Engineer: The target is a 2Fe-2S ferredoxin-type domain-containing protein from Pseudomonadota.

Target sequence: MTTLTVMPAGKTVEVSEGTTLLAALLGAEIAIPHKCEGQAKCGSCHIFVHEGRKGLSKIARLENEKLDSIVGVGSKSRLACQATVLGTEDVKIELLGFSSGF

Starting nanobody, numbered sequentially along the chain: EVQLVESGGGLVQPGGSLTLSCAASGFPVSYYDNAWYRQAPGKKRELVAGVTMRGRIFFMDSVKGRFTISRDNAKNSVYLQMNSLRAEDTAVYYCAALRLTDYDFYEIYWGQGTLVTVSS

Modelled complex:
Amino acid sequence: MTTLTVMPAGKTVEVSEGTTLLAALLGAEIAIPHKCEGQAKCGSCHIFVHEGRKGLSKIARLENEKLDSIVGVGSKSRLACQATVLGTEDVKIELLGFSSGF
Amino acid sequence: EVQLVESGGGLVQPGGSLTLSCAASGFPVSYYDNAWYRQAPGKKRELVAGVTMRGRIFFMDSVKGRFTISRDNAKNSVYLQMNSLRAEDTAVYYCAALRLTDYDFYEIYWGQGTLVTVSS
């Protein structure tokens, strides 16, 4: 089990290994856009990873390609639909207050 | 410190054209992703168009083929060319500059907005 901390609200969610960040957020009834159903086709699930990046699956080619086509991206950016909890460390993320893409 | 100032809004007839400008000061626009948002009365602010730091451009579906976005680094400015305007394009248009800092904060800077009214 991994503790996921969700900023700015500070809410914590217990997440089992193998769960995507998107699935964890939806299961905890935390609002996050997810128009492309987790297929990395849109930037609506864009979040920042503040802590525990090594506790998440590595960024794949499709995720990198989508991140190149949205705004507000930095070294801590992930698409919540593509980031899977590994169970190796706790994770802290931030939900964005702006739309990054379509 | 970044400051963004929009200009070019006004009253225009349906089918008309406007060019919105976003003049930046404080540091180069090329160091940020740039975007235009709009907010119609009673509606939430929505993303209209963006250009990434590396130059990738994208638009909301309803404006594709009608709007173009460009960045002029020499003038430190971002432009939104709006053609074939429709009544539903009426909104306050905001320029934004966006990036993530190394200190676990993101930066988003907004201009004050410029009003575009599309009406007979």

Analyst: All structures and outcomes here are computed predictions, with no binding measurements behind them.

Engineer: For the first round, assess whether T52R in the binder damages binding to the target.

Analyst: It doesn't; predicted binding is stable. Thr52, in the binder's CDR2, only grazes target Asp68 and Ile70, whereas arginine hydrogen-bonds to both backbones. Binder Arg56 also gains a salt bridge with target Asp68. These extra polar contacts bring no clear benefit, perhaps because they replace similar bonds to water. The starting design remains the incumbent.

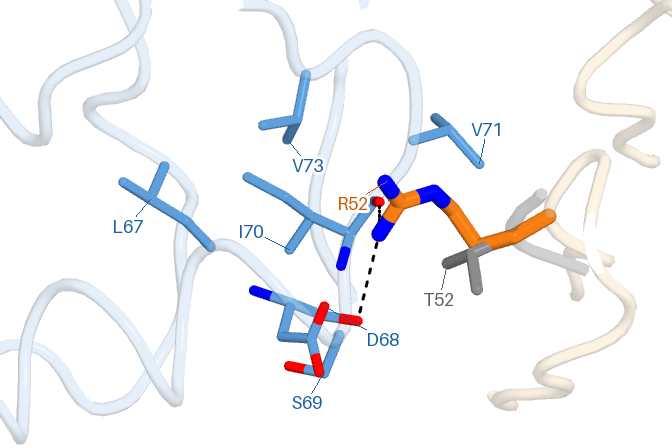
T52R near target Asp68, Ser69 and Ile70, with the old side chain gray, the new one orange and target residues blue. Here and below, any dashes link polar atoms that lie close in one sampled model; the text counts only contacts that most of the models share.

Engineer: If V51M were the only difference from the incumbent, would binding remain the same?

Analyst: No, it is predicted to increase. This CDR2 position makes only glancing contact with target Val71, whether it holds valine or methionine, so the contacts don't explain the gain. The longer side chain may settle the binder's own loop. V51M is carried forward.

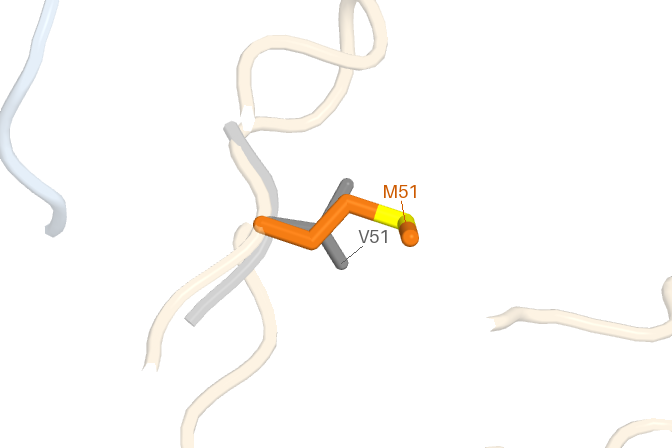
V51M, with no target residue close enough to be drawn.

Engineer: Is L98V/Y106F a gain-of-affinity pair?

Analyst: No, it reduces predicted affinity. In CDR3, binder Leu98 spans target Val71 and Phe98, but the shorter valine reaches only the latter. Phenylalanine at binder position 106 still lies against target Phe48, Leu96 and Phe98, but loses tyrosine's hydrogen bond to the target Gly97 backbone. Either loss could matter, and neither mutation is kept.

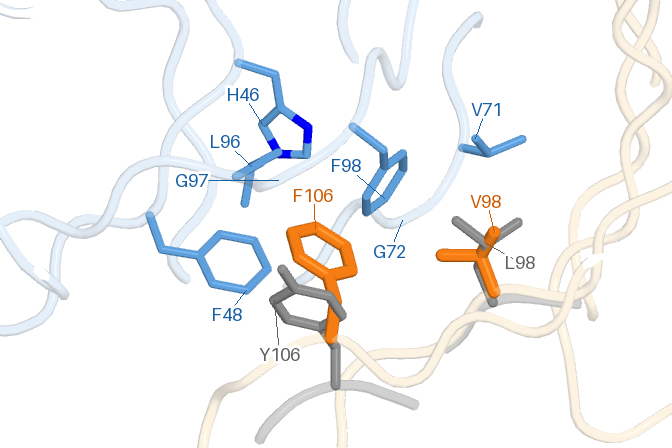
L98V/Y106F beside target Phe48, Val71, Leu96, Gly97 and Phe98.

Engineer: Explain how F59Y/I108V changes binding.

Analyst: It leaves modelled binding about as is. Binder position 59 only brushes target Phe102 with either ring, and valine at binder position 108 preserves isoleucine's contact with target Phe98. Both are conservative changes that the interface seems to absorb. The incumbent stands.

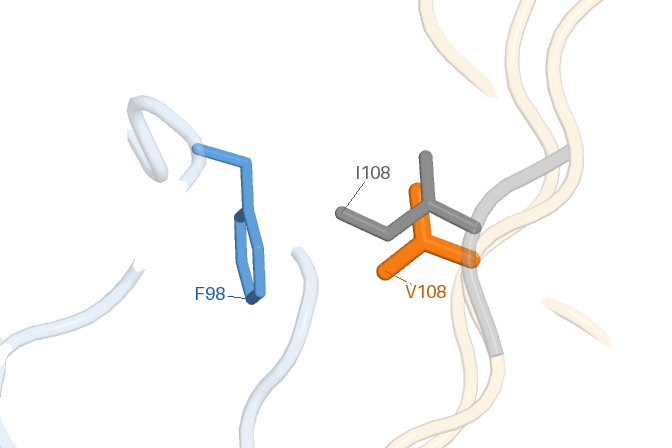
I108V beside target Phe98.

Engineer: Assess whether M51W/F58W damages binding.

Analyst: It does; predicted binding suffers badly. In the incumbent, binder Phe58 nestles among target Ser69, Ile70, Val71, Gly101 and Phe102, while binder Met51 hardly meets the target. The variant cannot be placed reliably, so its contacts are unknown. Two tryptophans may overcrowd CDR2, but this round can't divide the blame.

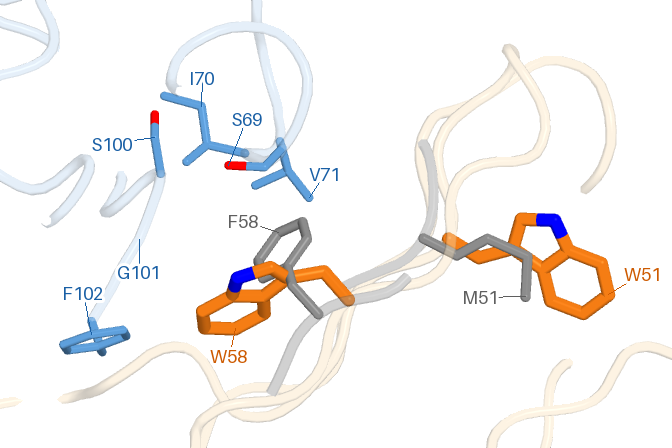
M51W/F58W with target Ser69, Ile70, Val71 and Phe102.

Engineer: If D33E/A35V were the only difference from the incumbent, would binding remain the same?

Analyst: No, it is expected to decrease. In CDR1, glutamate retains binder Asp33's contact with target Val71 and its hydrogen bond to the target Gly72 backbone. Binder Ala35 has no lasting target contact, while valine there reaches Val71. Elsewhere, binder Tyr106 loses target Phe48. Enlarging two residues beside Val71 may nudge the binder out of position, and the pair is dropped.

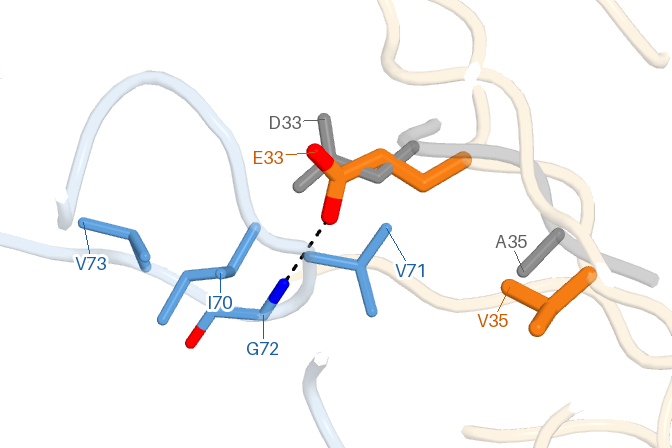
D33E/A35V beside target Val71 and Gly72.

Engineer: Is A35F a gain-of-affinity mutation?

Analyst: No, it sharply reduces predicted affinity. A small binder residue with no consistent target contact becomes a bulky ring, and no dependable binding arrangement emerges. Together with the previous round, this suggests little spare room at position 35, so alanine stays.

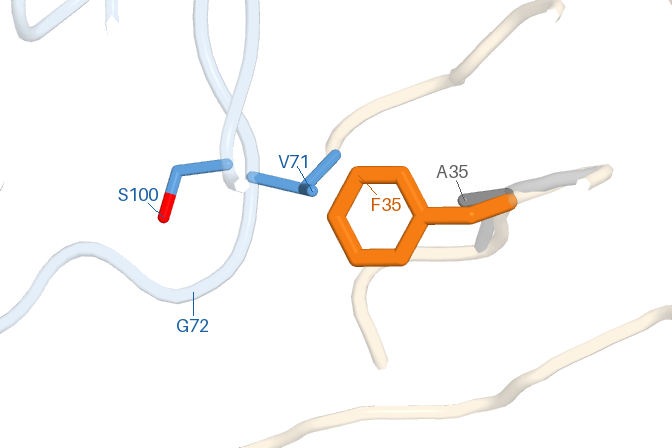
A35F laid onto the earlier design's pose, near target Val71, Gly72 and Ser100.

Engineer: Explain briefly how L100V changes binding.

Analyst: It boosts predicted binding. Binder Leu100, in CDR3, rests against target Phe48 and Gly74. Valine holds both and adds target Gly72. Glycines leave the backbone exposed, so a shorter hydrophobic side chain plausibly fits closer to this loop while still reaching the aromatic ring. L100V joins V51M in the incumbent.

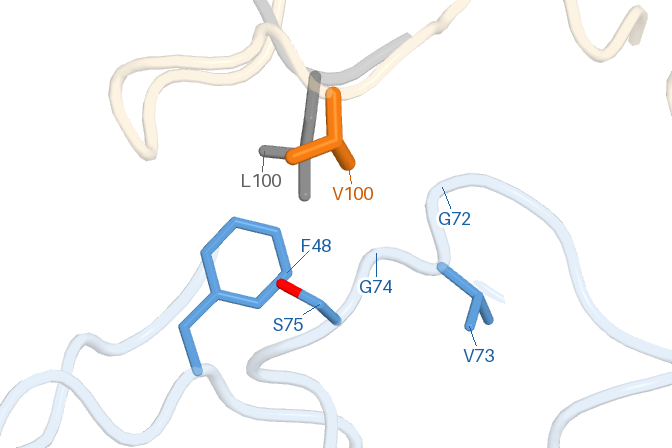
L100V beside target Phe48, Gly72 and Gly74.

Engineer: Assess whether D33E/D104Y damages binding.

Analyst: It does; computed binding suffers. Glutamate at binder position 33 again keeps the contacts with target Val71 and Gly72. Binder Asp104 forms a salt bridge with target Lys76, which tyrosine gives up to lean on target His50, and binder Tyr106 loses target Leu96. D33E has now appeared in two losing pairs, which is suggestive but doesn't isolate it.

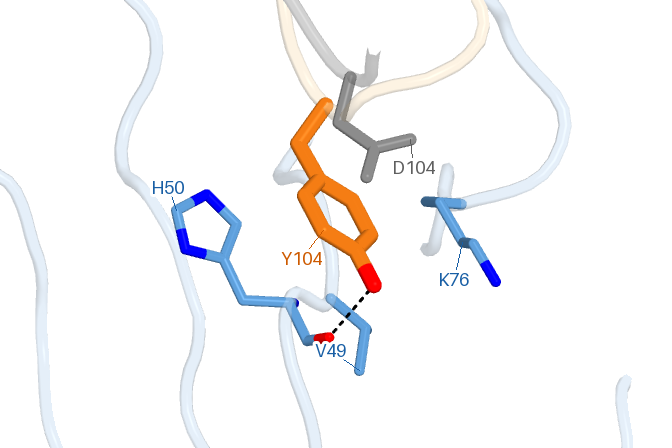
D104Y near target His50 and Lys76.

Engineer: If D104S were the only difference from the incumbent, would binding remain the same?

Analyst: Yes, it is predicted to stay about the same. Serine loses the salt bridge but still touches target Lys76 and hydrogen-bonds to target His50. Either the new bond compensates or the charge pair contributes little. The incumbent keeps Asp104.

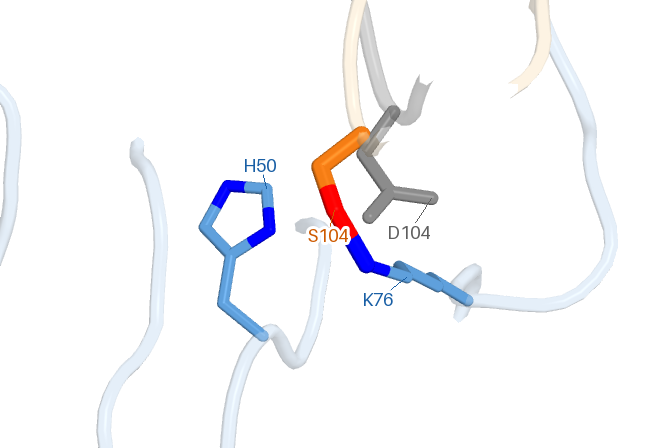
D104S near target His50 and Lys76.

Engineer: Is F58Y a gain-of-affinity mutation?

Analyst: No, predicted affinity is essentially unchanged. Like binder Phe58, tyrosine sits against target Ile70, Val71 and Phe102. It loses target Ser69 and adds hydrogen bonds to the backbones of target Val71 and Ser100. Those bonds may merely repay the cost of taking a hydroxyl out of water. Phe58 stays.

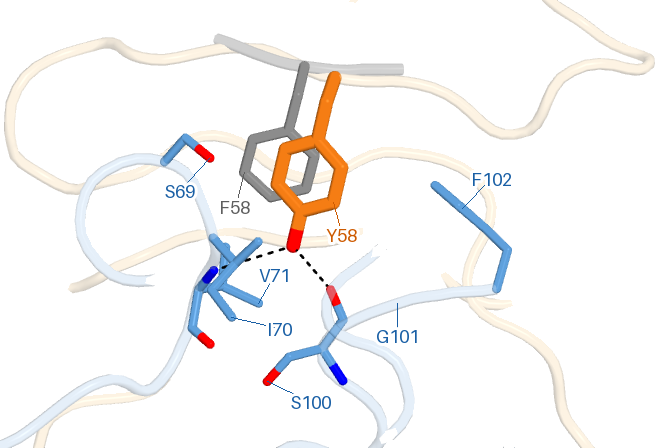
F58Y among target Ile70, Val71, Ser100 and Phe102.

Engineer: Explain how F58L/F59Y changes binding.

Analyst: It leaves expected binding about where it is. Leucine at binder position 58 retains target Phe102 but no longer reaches Ser69, Ile70 or Val71, while binder position 59 remains marginal. The contacts don't explain why this costs so little, though it suggests that a ring at 58 is optional. The incumbent is unchanged.

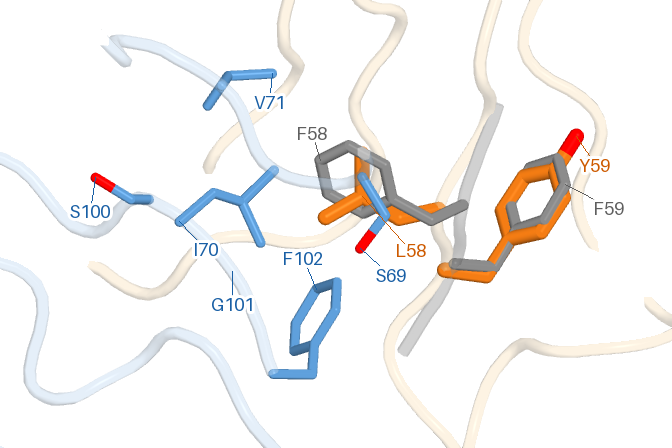
F58L/F59Y with target Ser69, Ile70, Val71 and Phe102.

Engineer: Assess whether N34H/Y106P damages binding.

Analyst: It doesn't; predicted binding improves greatly. Binder position 34 just skims target Val71 before and after. Binder Tyr106 contacts target Leu96 and Phe98 and hydrogen-bonds to the Gly97 backbone. Proline gives up that bond, keeps both contacts and adds target Phe48 and Gly72. Binder Leu98 also reaches target Gly72, and binder Thr52 meets target Ile70. A compact, rigid proline may seat CDR3 more snugly, although the histidine could contribute indirectly. Both mutations enter the incumbent.

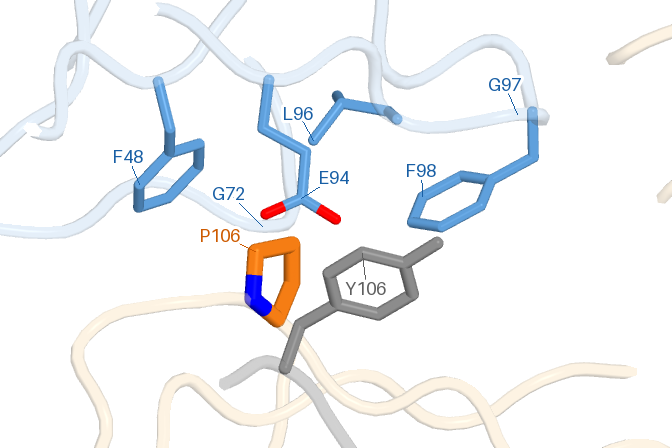
Y106P among target Phe48, Gly72, Leu96 and Phe98.

Engineer: If D33Y/V100S were the only difference from the incumbent, would binding remain the same?

Analyst: No, it is predicted to fall steeply. Tyrosine at binder position 33 spreads over target Val71, Gly72 and Val73, shifting the backbone hydrogen bond from Gly72 to Val73. Serine at binder position 100 keeps target Phe48 but replaces valine's packing against Val73 and Gly74 with backbone hydrogen bonds. Added bulk at 33, lost hydrophobic surface at 100, or both may outweigh the new bonds.

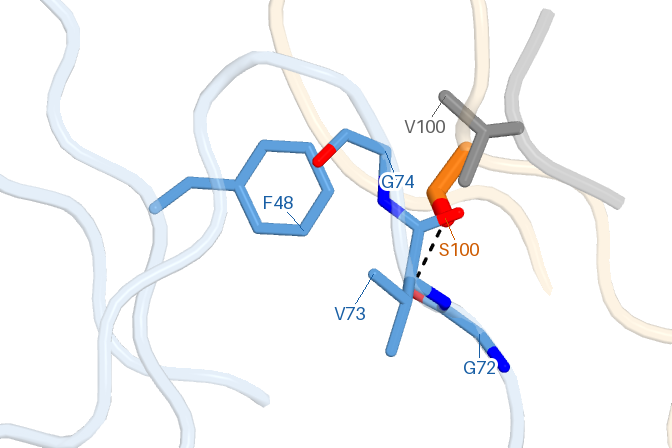
V100S beside target Phe48, Val73 and Gly74.

Engineer: Is D104H a gain-of-affinity mutation?

Analyst: No, modelled affinity is about unchanged. In this incumbent, binder Asp104 touches target Lys76 without a salt bridge, and histidine does likewise. As with serine, the negative charge appears dispensable, but the mutation is not adopted.

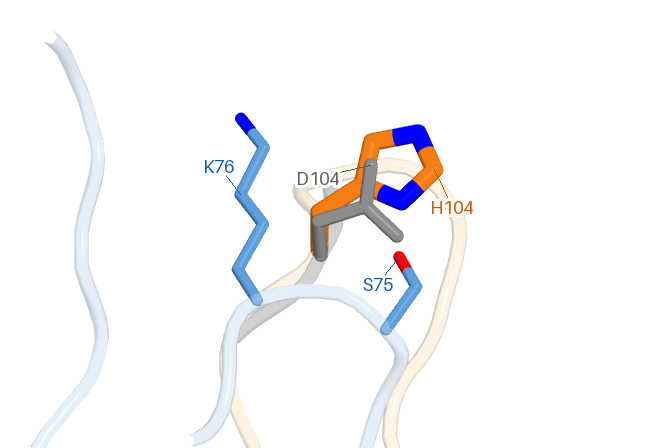
D104H near target Ser75 and Lys76.

Engineer: Explain briefly how F58W alone changes binding.

Analyst: It severely erodes predicted binding. Tryptophan keeps binder Phe58's contacts with target Ile70, Val71 and Phe102, loses Gly101, and gains packing and a backbone hydrogen bond at Ser69. Binder Thr52 loses target Ile70. Since tyrosine and leucine are tolerated, the likely problem is the size of the double ring. Phe58 is retained.

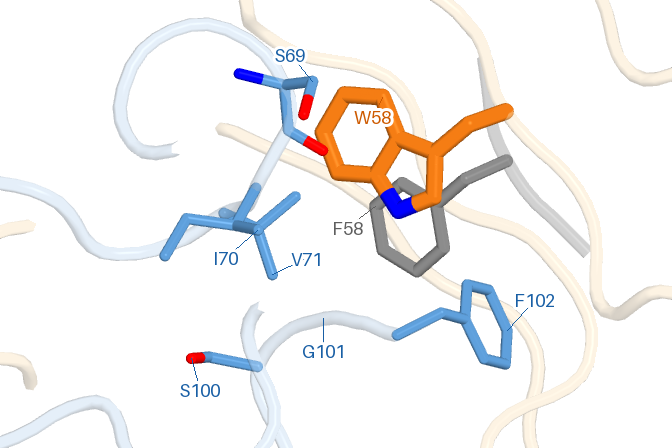
F58W among target Ser69, Ile70, Val71 and Phe102.

Engineer: Assess whether R56H damages binding.

Analyst: It doesn't; computed binding is stable. Binder Arg56, in CDR2, lies against target Ser69, and histidine makes the same contact. That modest role apparently needs neither arginine's length nor its full charge. The incumbent stands.

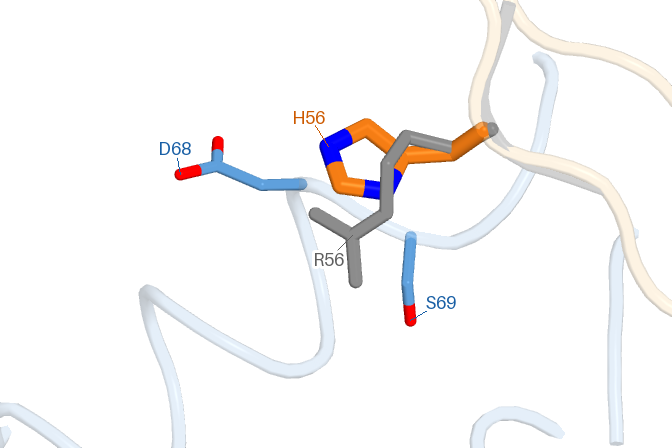
R56H near target Asp68 and Ser69.

Engineer: If T52Y/V100Y were the only difference from the incumbent, would binding remain the same?

Analyst: No, it is expected to drop a long way. Binder Thr52 touches target Ile70, and binder Val100 fits against target Phe48, Val73 and Gly74. With tyrosine at both positions, the binder's placement is too uncertain to read contacts from. Crowding is plausible at either site, and neither mutation is kept.

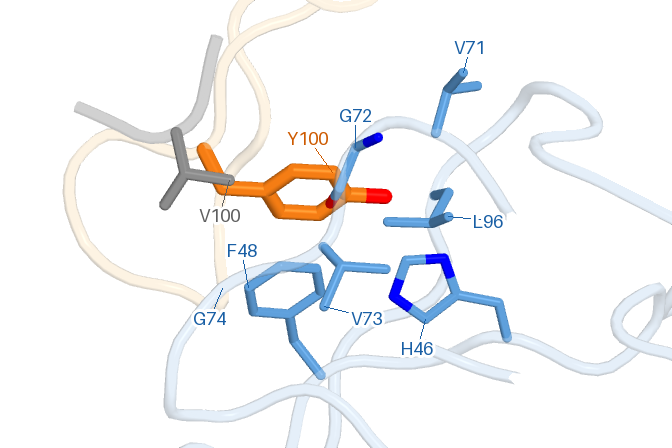
V100Y laid onto the earlier design's pose, near target Phe48, Val73 and Gly74.

Engineer: Is V100W a gain-of-affinity mutation?

Analyst: No, it reduces predicted affinity. Tryptophan keeps valine's contacts with target Phe48, Val73 and Gly74 and extends to Lys76. However, binder Phe105 loses target Leu96, binder Pro106 loses target Gly72, and binder Thr52 loses target Ile70. The large ring seems to gain its reach by displacing other parts of the interface.

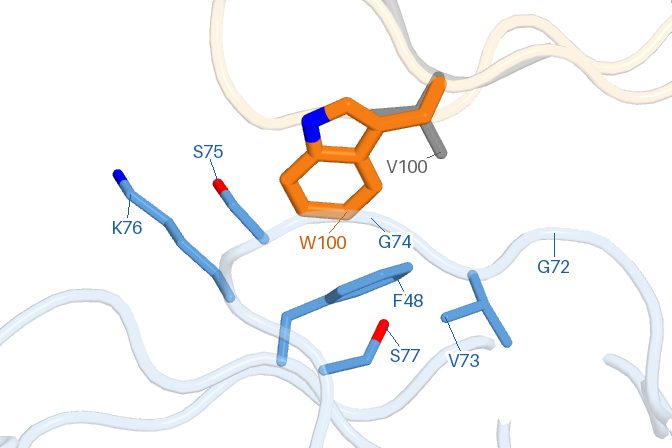
V100W beside target Phe48, Val73, Gly74 and Lys76.

Engineer: Which design ranks best overall?

Analyst: The incumbent carrying N34H/V51M/L100V/Y106P. It is predicted to bind far better than the start, and its interface is modelled with confidence.

Final sequence: EVQLVESGGGLVQPGGSLTLSCAASGFPVSYYDHAWYRQAPGKKRELVAGMTMRGRIFFMDSVKGRFTISRDNAKNSVYLQMNSLRAEDTAVYYCAALRVTDYDFPEIYWGQGTLVTVSS

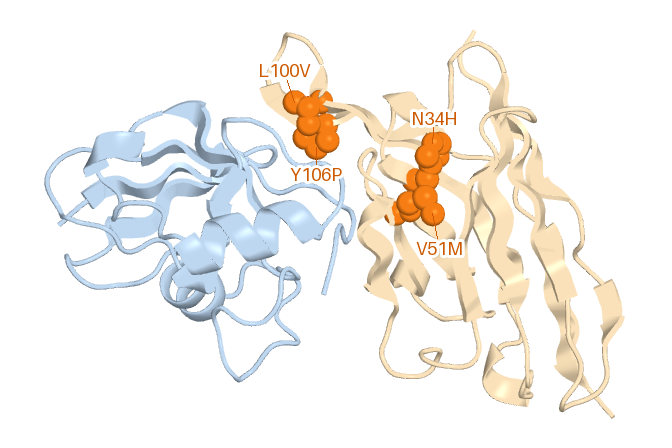
The whole final complex, target pale blue and binder pale orange, with side chains that differ from the start as orange spheres.

Engineer: What does this target want from a binder?

Analyst: The predictions favor compact, hydrophobic side chains fitted closely to a site made mostly of loops. In CDR3, binder Leu98, Val100, Phe105, Pro106 and Ile108 together cover target Phe48, Leu96, Phe98 and the stretch from Val71 to Gly74. Valine is the best residue tried at 100, and proline at 106 is favored in combination with binder His34. Methionine at binder position 51 helps despite scarcely meeting the target.

Binder Leu47, Phe58 and Met60 gather around target Phe102, with position 58 accepting phenylalanine, tyrosine or, alongside F59Y, leucine. Binder Asp33 and Tyr37 supply hydrogen bonds to the backbones of target Gly72 and Ser99, respectively. Every pair that replaces Asp33 or Leu98 ranks lower, so keeping both is prudent, though neither is tested alone. The binder is more forgiving elsewhere, accepting histidine at 56, serine or histidine at 104, and valine at 108.

The predictions argue against tryptophan at binder positions 58 and 100 and phenylalanine at 35. They also give little reason to chase extra hydrogen bonds or salt bridges, which repeatedly appear without improving the design.